Scientist: The target is the sulfurtransferase complex subunit TusB from Thalassolituus: MTLHLLFTSQLSSLNDLRRSLSSEDAIAFIGDGVYALPNWDSSHPCYYRIADCTQRGLSEIPGAIAIDDAQWVELCLQYPRTLSWKL

The starting minibinder is: SMDAAEAVKAVIKAILEIAVQLLKLQAGDAAKRIYKKYKKNPKKKSTQKRAIKDFKDFAEEQAKTNPDYEEVIKTAEKAEKFFESVSGLLP

A model of the two together, with the target as the first chain:
């Protein structure tokens, strides 16, 4: 079980993330990574930092779970591994 | 005027801000280790003081080789000063 923290919406990082996903993994869209969420289509649990959407003028995303900073830290504690995707 | 419940919530938020900054720097293992220990008694004054110290100490050690941690030190120092300013209200 890995929680993937996506900080970027660059296509190369998205492609690498897709190749790295296992069936029990989840994805949290953080920072500029929130721009990738509307077009993301997988069966994995998807979370996004609500403050990052608000700062960017993005509306709520159906099918994904909005999280605040407390929920983000708690989510990280629930997964034995975290992997960050930057740039 | 701030009451005790407001002071506790504000200190909890200040500590959370430090943990979030570490997650953004990919220091997730350290953030998780320190925060997990803290969350066992998050409203307790001594636990709050220890968490701020542990976060500050970690960031200071990392800043010796990575200047990105200087902002984490600033956040931890702000949390420390705020904690001290409200410590008389804390349970």

All structures and binding outcomes here come from computation, not experiment.

The first step is K36R, in the binder's second helix, where the lysine only grazes target L77. What happens?

Colleague: Predicted binding is about the same, so the start remains the working design. Arginine rests more fully against L77, but that contact seems to add little.

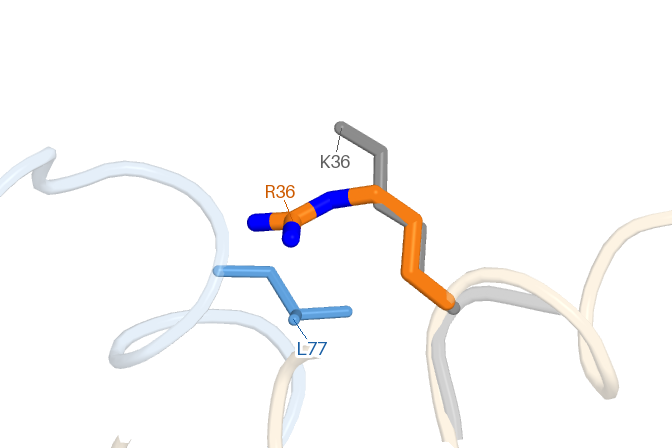
K36R beside target L77, with the old side chain gray, the new one orange and target residues blue. Only one of the repeated predictions is pictured each time, with dashes for its possible hydrogen bonds; the discussion ignores those that don't recur across predictions.

Scientist: On the same helix, K32 lies against target C76 and L77 and hydrogen-bonds to the backbone of C76 and Y79. What about K32D?

Colleague: The modelled interface deteriorates sharply, and lysine stays. No reliable binding arrangement emerges. Aspartate is short and negative, so it probably cannot replace a long side chain donating hydrogen bonds to backbone oxygens.

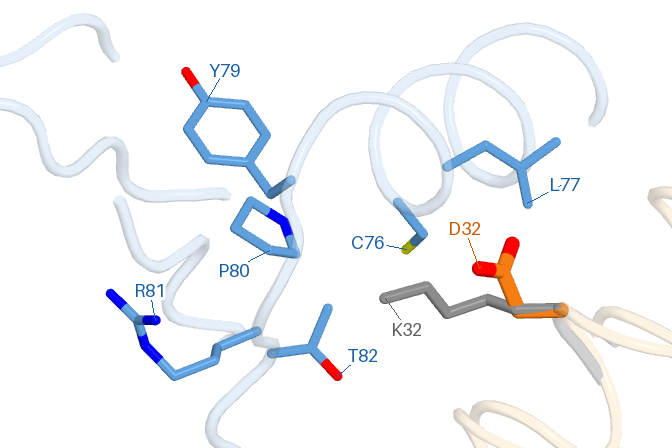
K32D laid onto the earlier pose, with target C76, L77, Y79 and T82.

Scientist: I12, in the binder's first helix, has no steady contact with the target. How does I12Y fare?

Colleague: Predicted binding is much stronger, and this becomes the working design. The tyrosine only brushes target A70, so the contacts do not explain a gain this large.

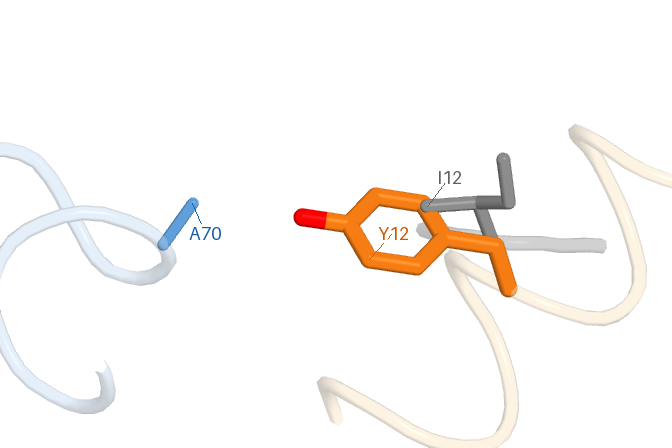
I12Y with target A70.

Scientist: Binder Y35, in the second helix, leans on target V73 and L77. What does Y35R do?

Colleague: It makes predicted binding much weaker, so tyrosine is kept. The binder cannot be placed with confidence. A flexible, charged side chain may cover those nonpolar residues less well than the ring does.

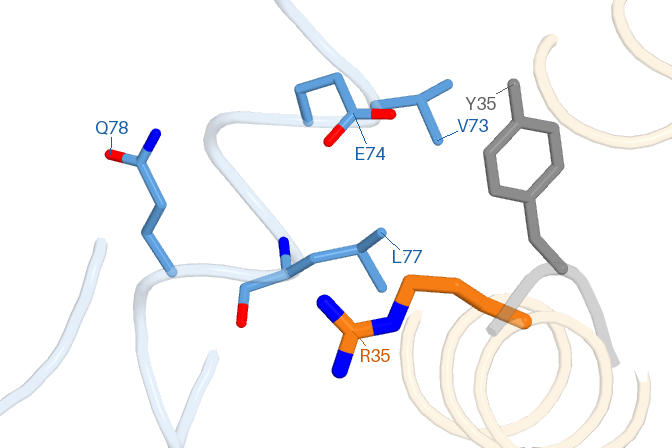
Y35R laid onto the earlier pose, with target V73, E74 and L77.

Scientist: V20, in the binder's first helix, sits against target D69 and W72. And V20L?

Colleague: The modelled interface deteriorates greatly, and valine stays. Leucine keeps both contacts and adds target V73, but binder L23 loses target W72 and V73, while new contacts form with target S84 and F7. The larger side chain seems to shift the binder, pulling L23 off the hydrophobic patch.

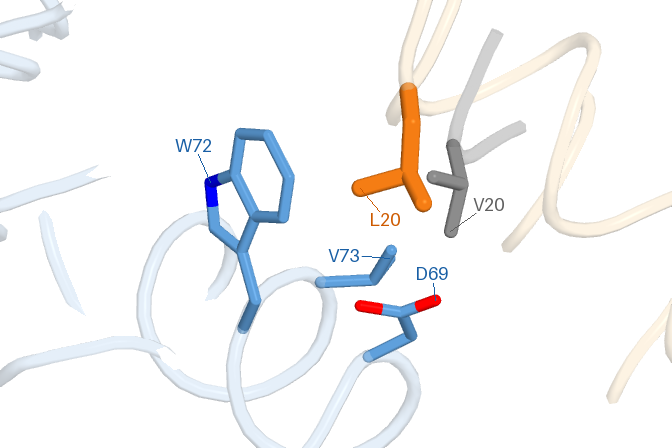
V20L with target D69, W72 and V73.

Scientist: Suppose that valine, on target D69 and W72, takes the replacement V20N instead.

Colleague: Predicted binding is far weaker, and the working design stands. There is no dependable pose to inspect. Asparagine is near valine in size, but its polar amide is probably costly to bury against W72.

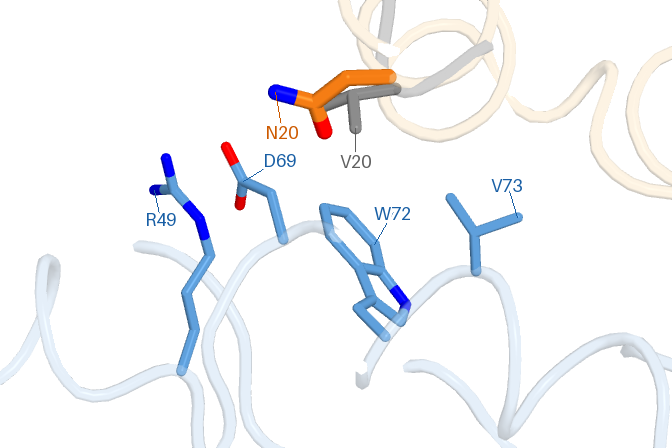
V20N laid onto the earlier pose, with target R49, D69, W72 and V73.

Scientist: Further along that helix, binder L23 nestles among target W72, V73 and C76. What comes of L23F?

Colleague: Weaker predicted binding, so leucine remains. The ring keeps those partners and reaches target L77, as does binder K36. However, binder Q26 loses target S84 and K86, and binder K32 no longer rests on C76. Making room for the ring apparently disturbs its neighbours.

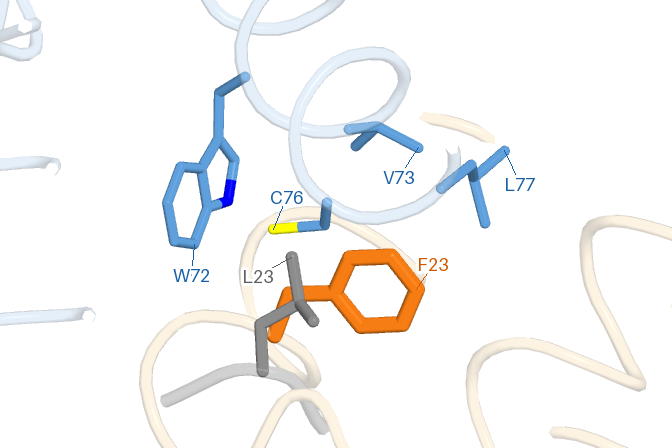
L23F with target W72, V73, C76 and L77.

Scientist: And L23V, at the same spot among target W72, V73 and C76?

Colleague: The modelled interface deteriorates badly, and leucine again stays. The variant finds no convincing placement. Valine is hydrophobic too, but it may be too short to reach into the patch.

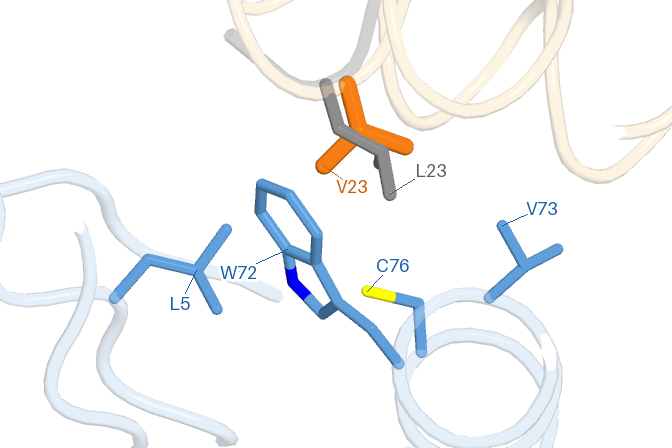
L23V with target L5, W72, V73 and C76.

Scientist: The next step pairs L16V with Q26G. L16, in the binder's first helix, touches target D69, A70 and V73, while Q26, in the loop, touches target S84 and K86. What is the result?

Colleague: The modelled interface improves, and both replacements join Y12 in the working design. V16 keeps D69 and A70 but gives up V73, which binder A19 now meets. G26 only skims its former partners, and binder Y35 gains a hydrogen bond to target E74. Smaller residues may let the helices settle better, though neither replacement can be credited alone.

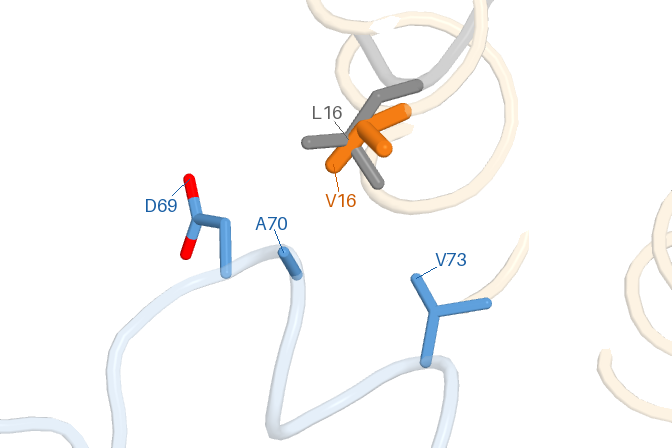
L16V with target D69, A70 and V73.

Scientist: K24, in the binder's first helix, lies on target W72, makes a backbone hydrogen bond with target K86, and sits near the like charge of target R49. How about K24M?

Colleague: Predicted binding hardly changes, so lysine is retained. Methionine keeps W72 and the hydrogen bond, adds target I30 and removes the charge near R49. That suggests the repulsion costs little, or that something offsets its removal.

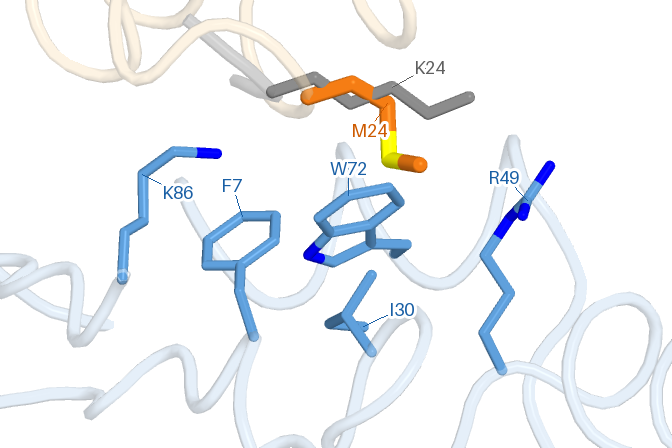
K24M with target I30, R49, W72 and K86.

Scientist: Binder V20 still contacts target D69 and W72. What happens with V20H?

Colleague: Binding is predicted to be far weaker, and valine stays. No trustworthy pose results. Histidine is both bulkier and more polar, so together with leucine and asparagine it points to a site suited to something small and nonpolar.

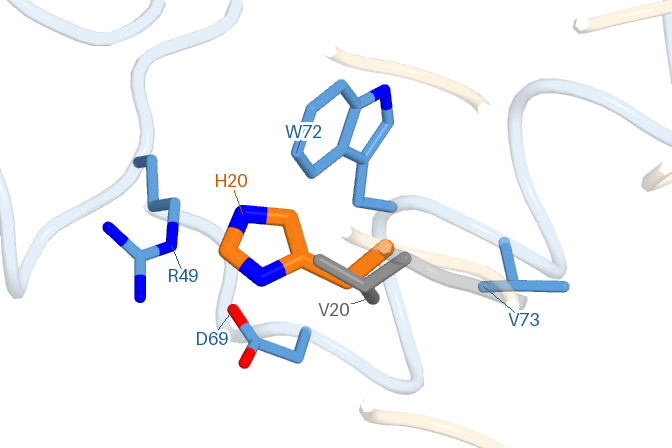
V20H with target R49, D69, W72 and V73.

Scientist: Now take L23F with G26T. Binder L23 meets target W72, V73 and C76, and binder G26 lightly touches target S84 and K86.

Colleague: The modelled interface deteriorates markedly, and neither is kept. F23 again adds target L77, while T26 has no steady partner. Binder A27 and K36 pick up target T82 and L77 respectively, but binder K32 stops resting on C76 and binder Y35 loses its hydrogen bond to target E74. The ring may again be crowding the site, though threonine's share cannot be separated out.

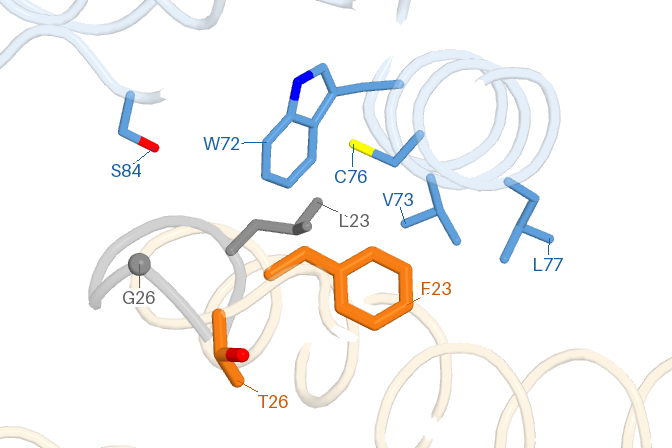
L23F and G26T with target W72, V73, C76, L77 and S84.

Scientist: From those same two residues and their contacts, what do L23Y and G26W give?

Colleague: Much weaker predicted binding, leaving the working design as it is. The binder has no well-defined position on the target. Two large aromatic side chains plausibly exceed the available space, but either could be responsible.

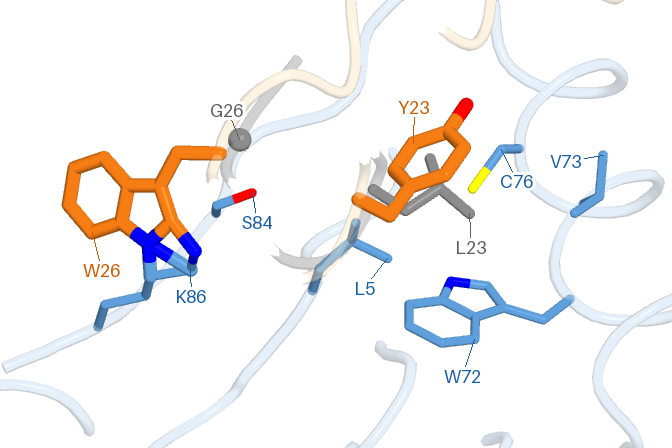
L23Y and G26W with target W72, V73, C76, S84 and K86.

Scientist: Another step combines V16A and K32R. Binder V16 touches target D69 and A70. Binder K32 lies along target C76 and L77 and bonds to the backbone of C76 and Y79. How does it go?

Colleague: The modelled interface deteriorates severely, so both replacements are dropped. With no reliable pose, the cause is uncertain. Alanine may leave a gap, or arginine's broad tip may not fit where lysine's amine does, despite having the same charge.

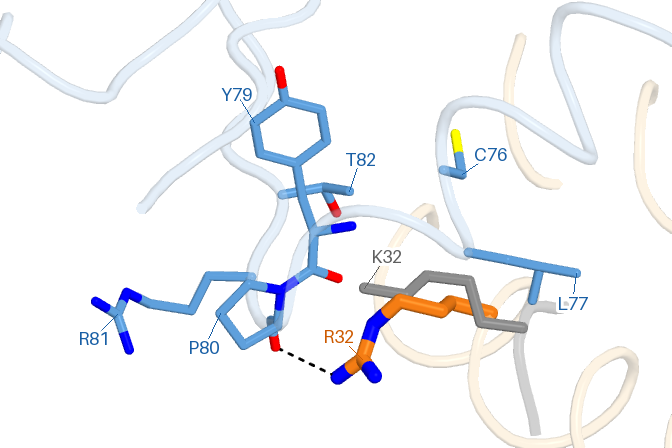
K32R with target C76, L77, Y79 and T82.

Scientist: What about Y12Q with Y35L? Binder Y12 now rests on target A70, and binder Y35 covers target V73 and L77 while hydrogen-bonding to E74.

Colleague: Predicted binding holds about level, and the working design keeps both tyrosines. Q12 touches target D69 and A70, and L35 retains V73 and L77 without the hydrogen bond. Contacts along the first helix rearrange, with binder V16 and A19 meeting target W72 and binder E17 forming a salt bridge with target R49. Nonpolar coverage may be what matters most at position 35, although the two replacements could be offsetting each other.

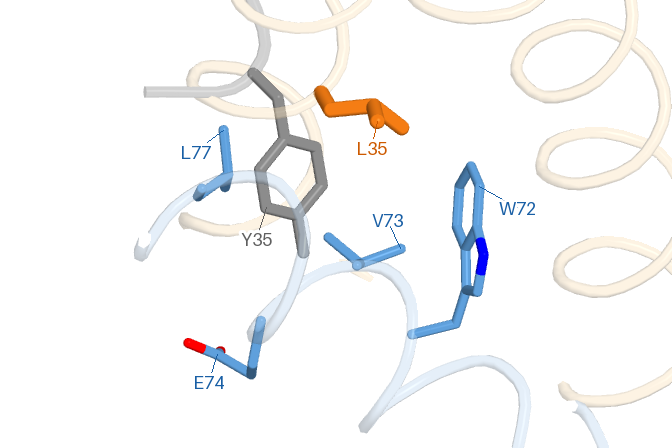
Y35L with target W72, V73, E74 and L77.

Scientist: D3 is in a loop near the binder's N-terminus, with no steady target contact. What does D3N do?

Colleague: The modelled interface is essentially unchanged, and aspartate stays. Asparagine finds no partner either, so this charge is probably too remote to matter.

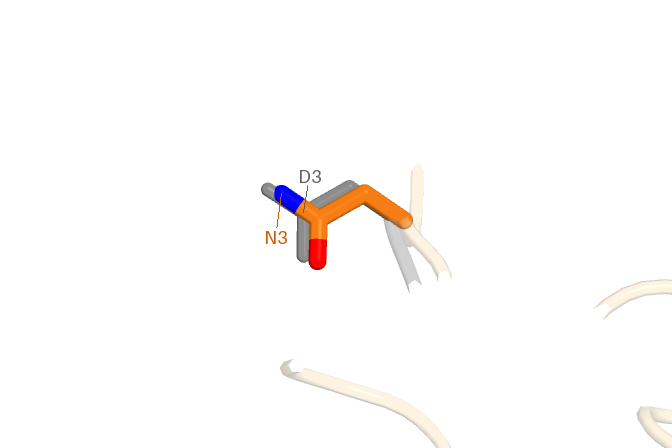
D3N, with no target residue close enough to be drawn.

Scientist: G28, early in the binder's second helix, just grazes target T82. And G28P?

Colleague: The modelled interface improves greatly, and proline enters the working design. Its ring sits against T82, and binder K32 gains a hydrogen bond to that same residue. Proline is often well tolerated at the start of a helix, and here it may both add contact surface and stiffen the backbone.

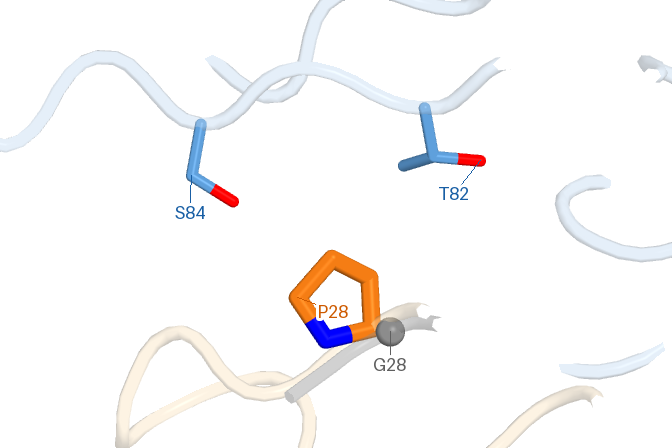
G28P with target T82 and S84.

Scientist: In this working design, binder Y35 lies on target V73 and L77 and hydrogen-bonds to E74. How does Y35R fare here?

Colleague: Predicted binding is far weaker, so tyrosine stays. This time there is a pose: arginine keeps V73 and L77 and forms a salt bridge with E74, but binder K39 no longer lies against E74. Arginine may compete with K39 while covering the nonpolar surface less well. A new salt bridge need not be a net gain.

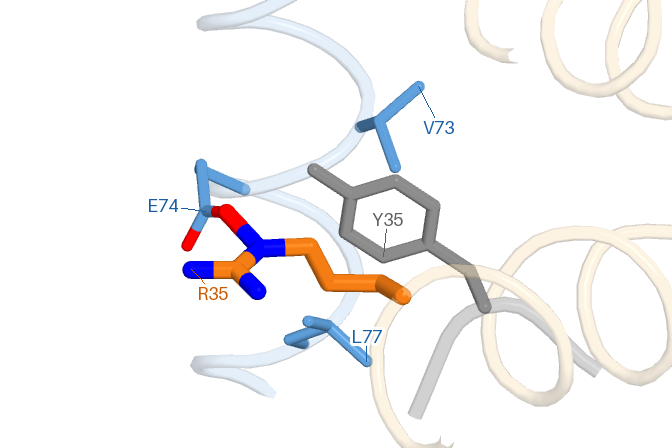
Y35R with target V73, E74 and L77.

Scientist: G26, in the binder's loop, now only brushes target S84. What follows from G26P?

Colleague: The modelled interface deteriorates steeply, and glycine is kept. P26 makes no steady contact. Binder K24 gains target F7, but binder P28 loses target T82 and binder Y35 loses its hydrogen bond to target E74. Proline probably restricts the loop to a shape that misaligns the second helix.

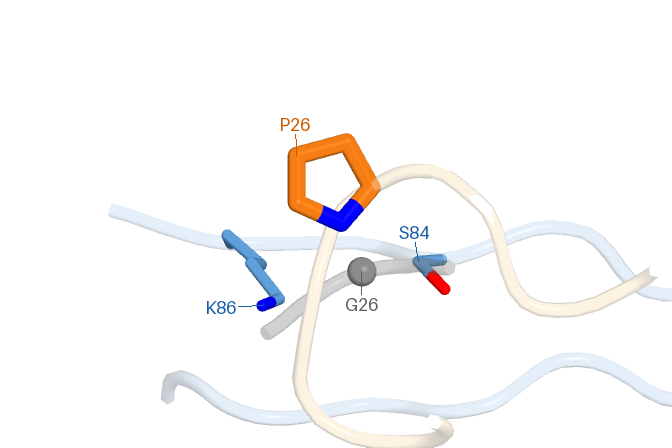
G26P with target S84 and K86.

Scientist: Which design comes out best overall?

Colleague: The one carrying I12Y, L16V, Q26G and G28P. Its predicted binding is far stronger than the start's, and its interface is modelled with confidence.

Its sequence is: SMDAAEAVKAVYKAIVEIAVQLLKLGAPDAAKRIYKKYKKNPKKKSTQKRAIKDFKDFAEEQAKTNPDYEEVIKTAEKAEKFFESVSGLLP

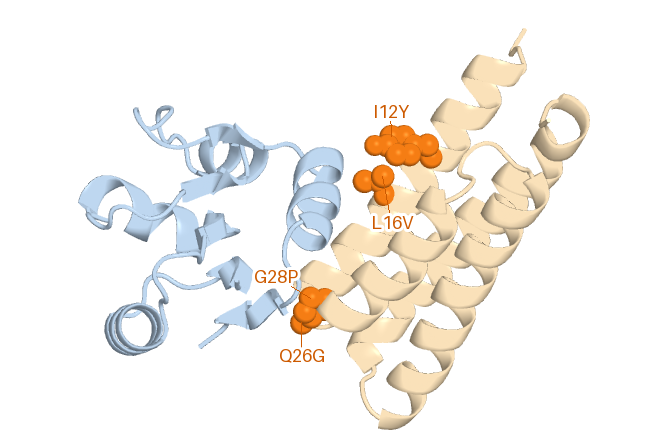
The whole final complex, with the target pale blue, the binder pale orange and the side chains that differ from the start as orange spheres.

Scientist: So what does this target want from a binder?

Colleague: The predictions favor closely fitted nonpolar side chains against the target helix bearing A70, W72, V73, C76 and L77. On the binder's first helix, that means valine at 20 and leucine at 23, supported by V16 and A19, with K24 on target W72, where methionine does about as well. Tyrosine is preferred to isoleucine at 12, for reasons the contacts leave open.

On the binder's second helix, they favor proline at 28 against target T82, and lysine at 32 to hydrogen-bond with T82 and the backbone of target C76 and Y79. Position 35 suits an uncharged side chain, tyrosine or possibly leucine, covering target V73 and L77, while binder K39 pairs with target E74. Glycine suits the loop at 26, although its gain comes jointly with V16.

The predictions argue against larger or polar residues at binder position 20, shorter or aromatic ones at 23, proline at 26, aspartate at 32 and arginine at 35. They favor preserving the fit of both helices over adding a contact at a neighbour's expense.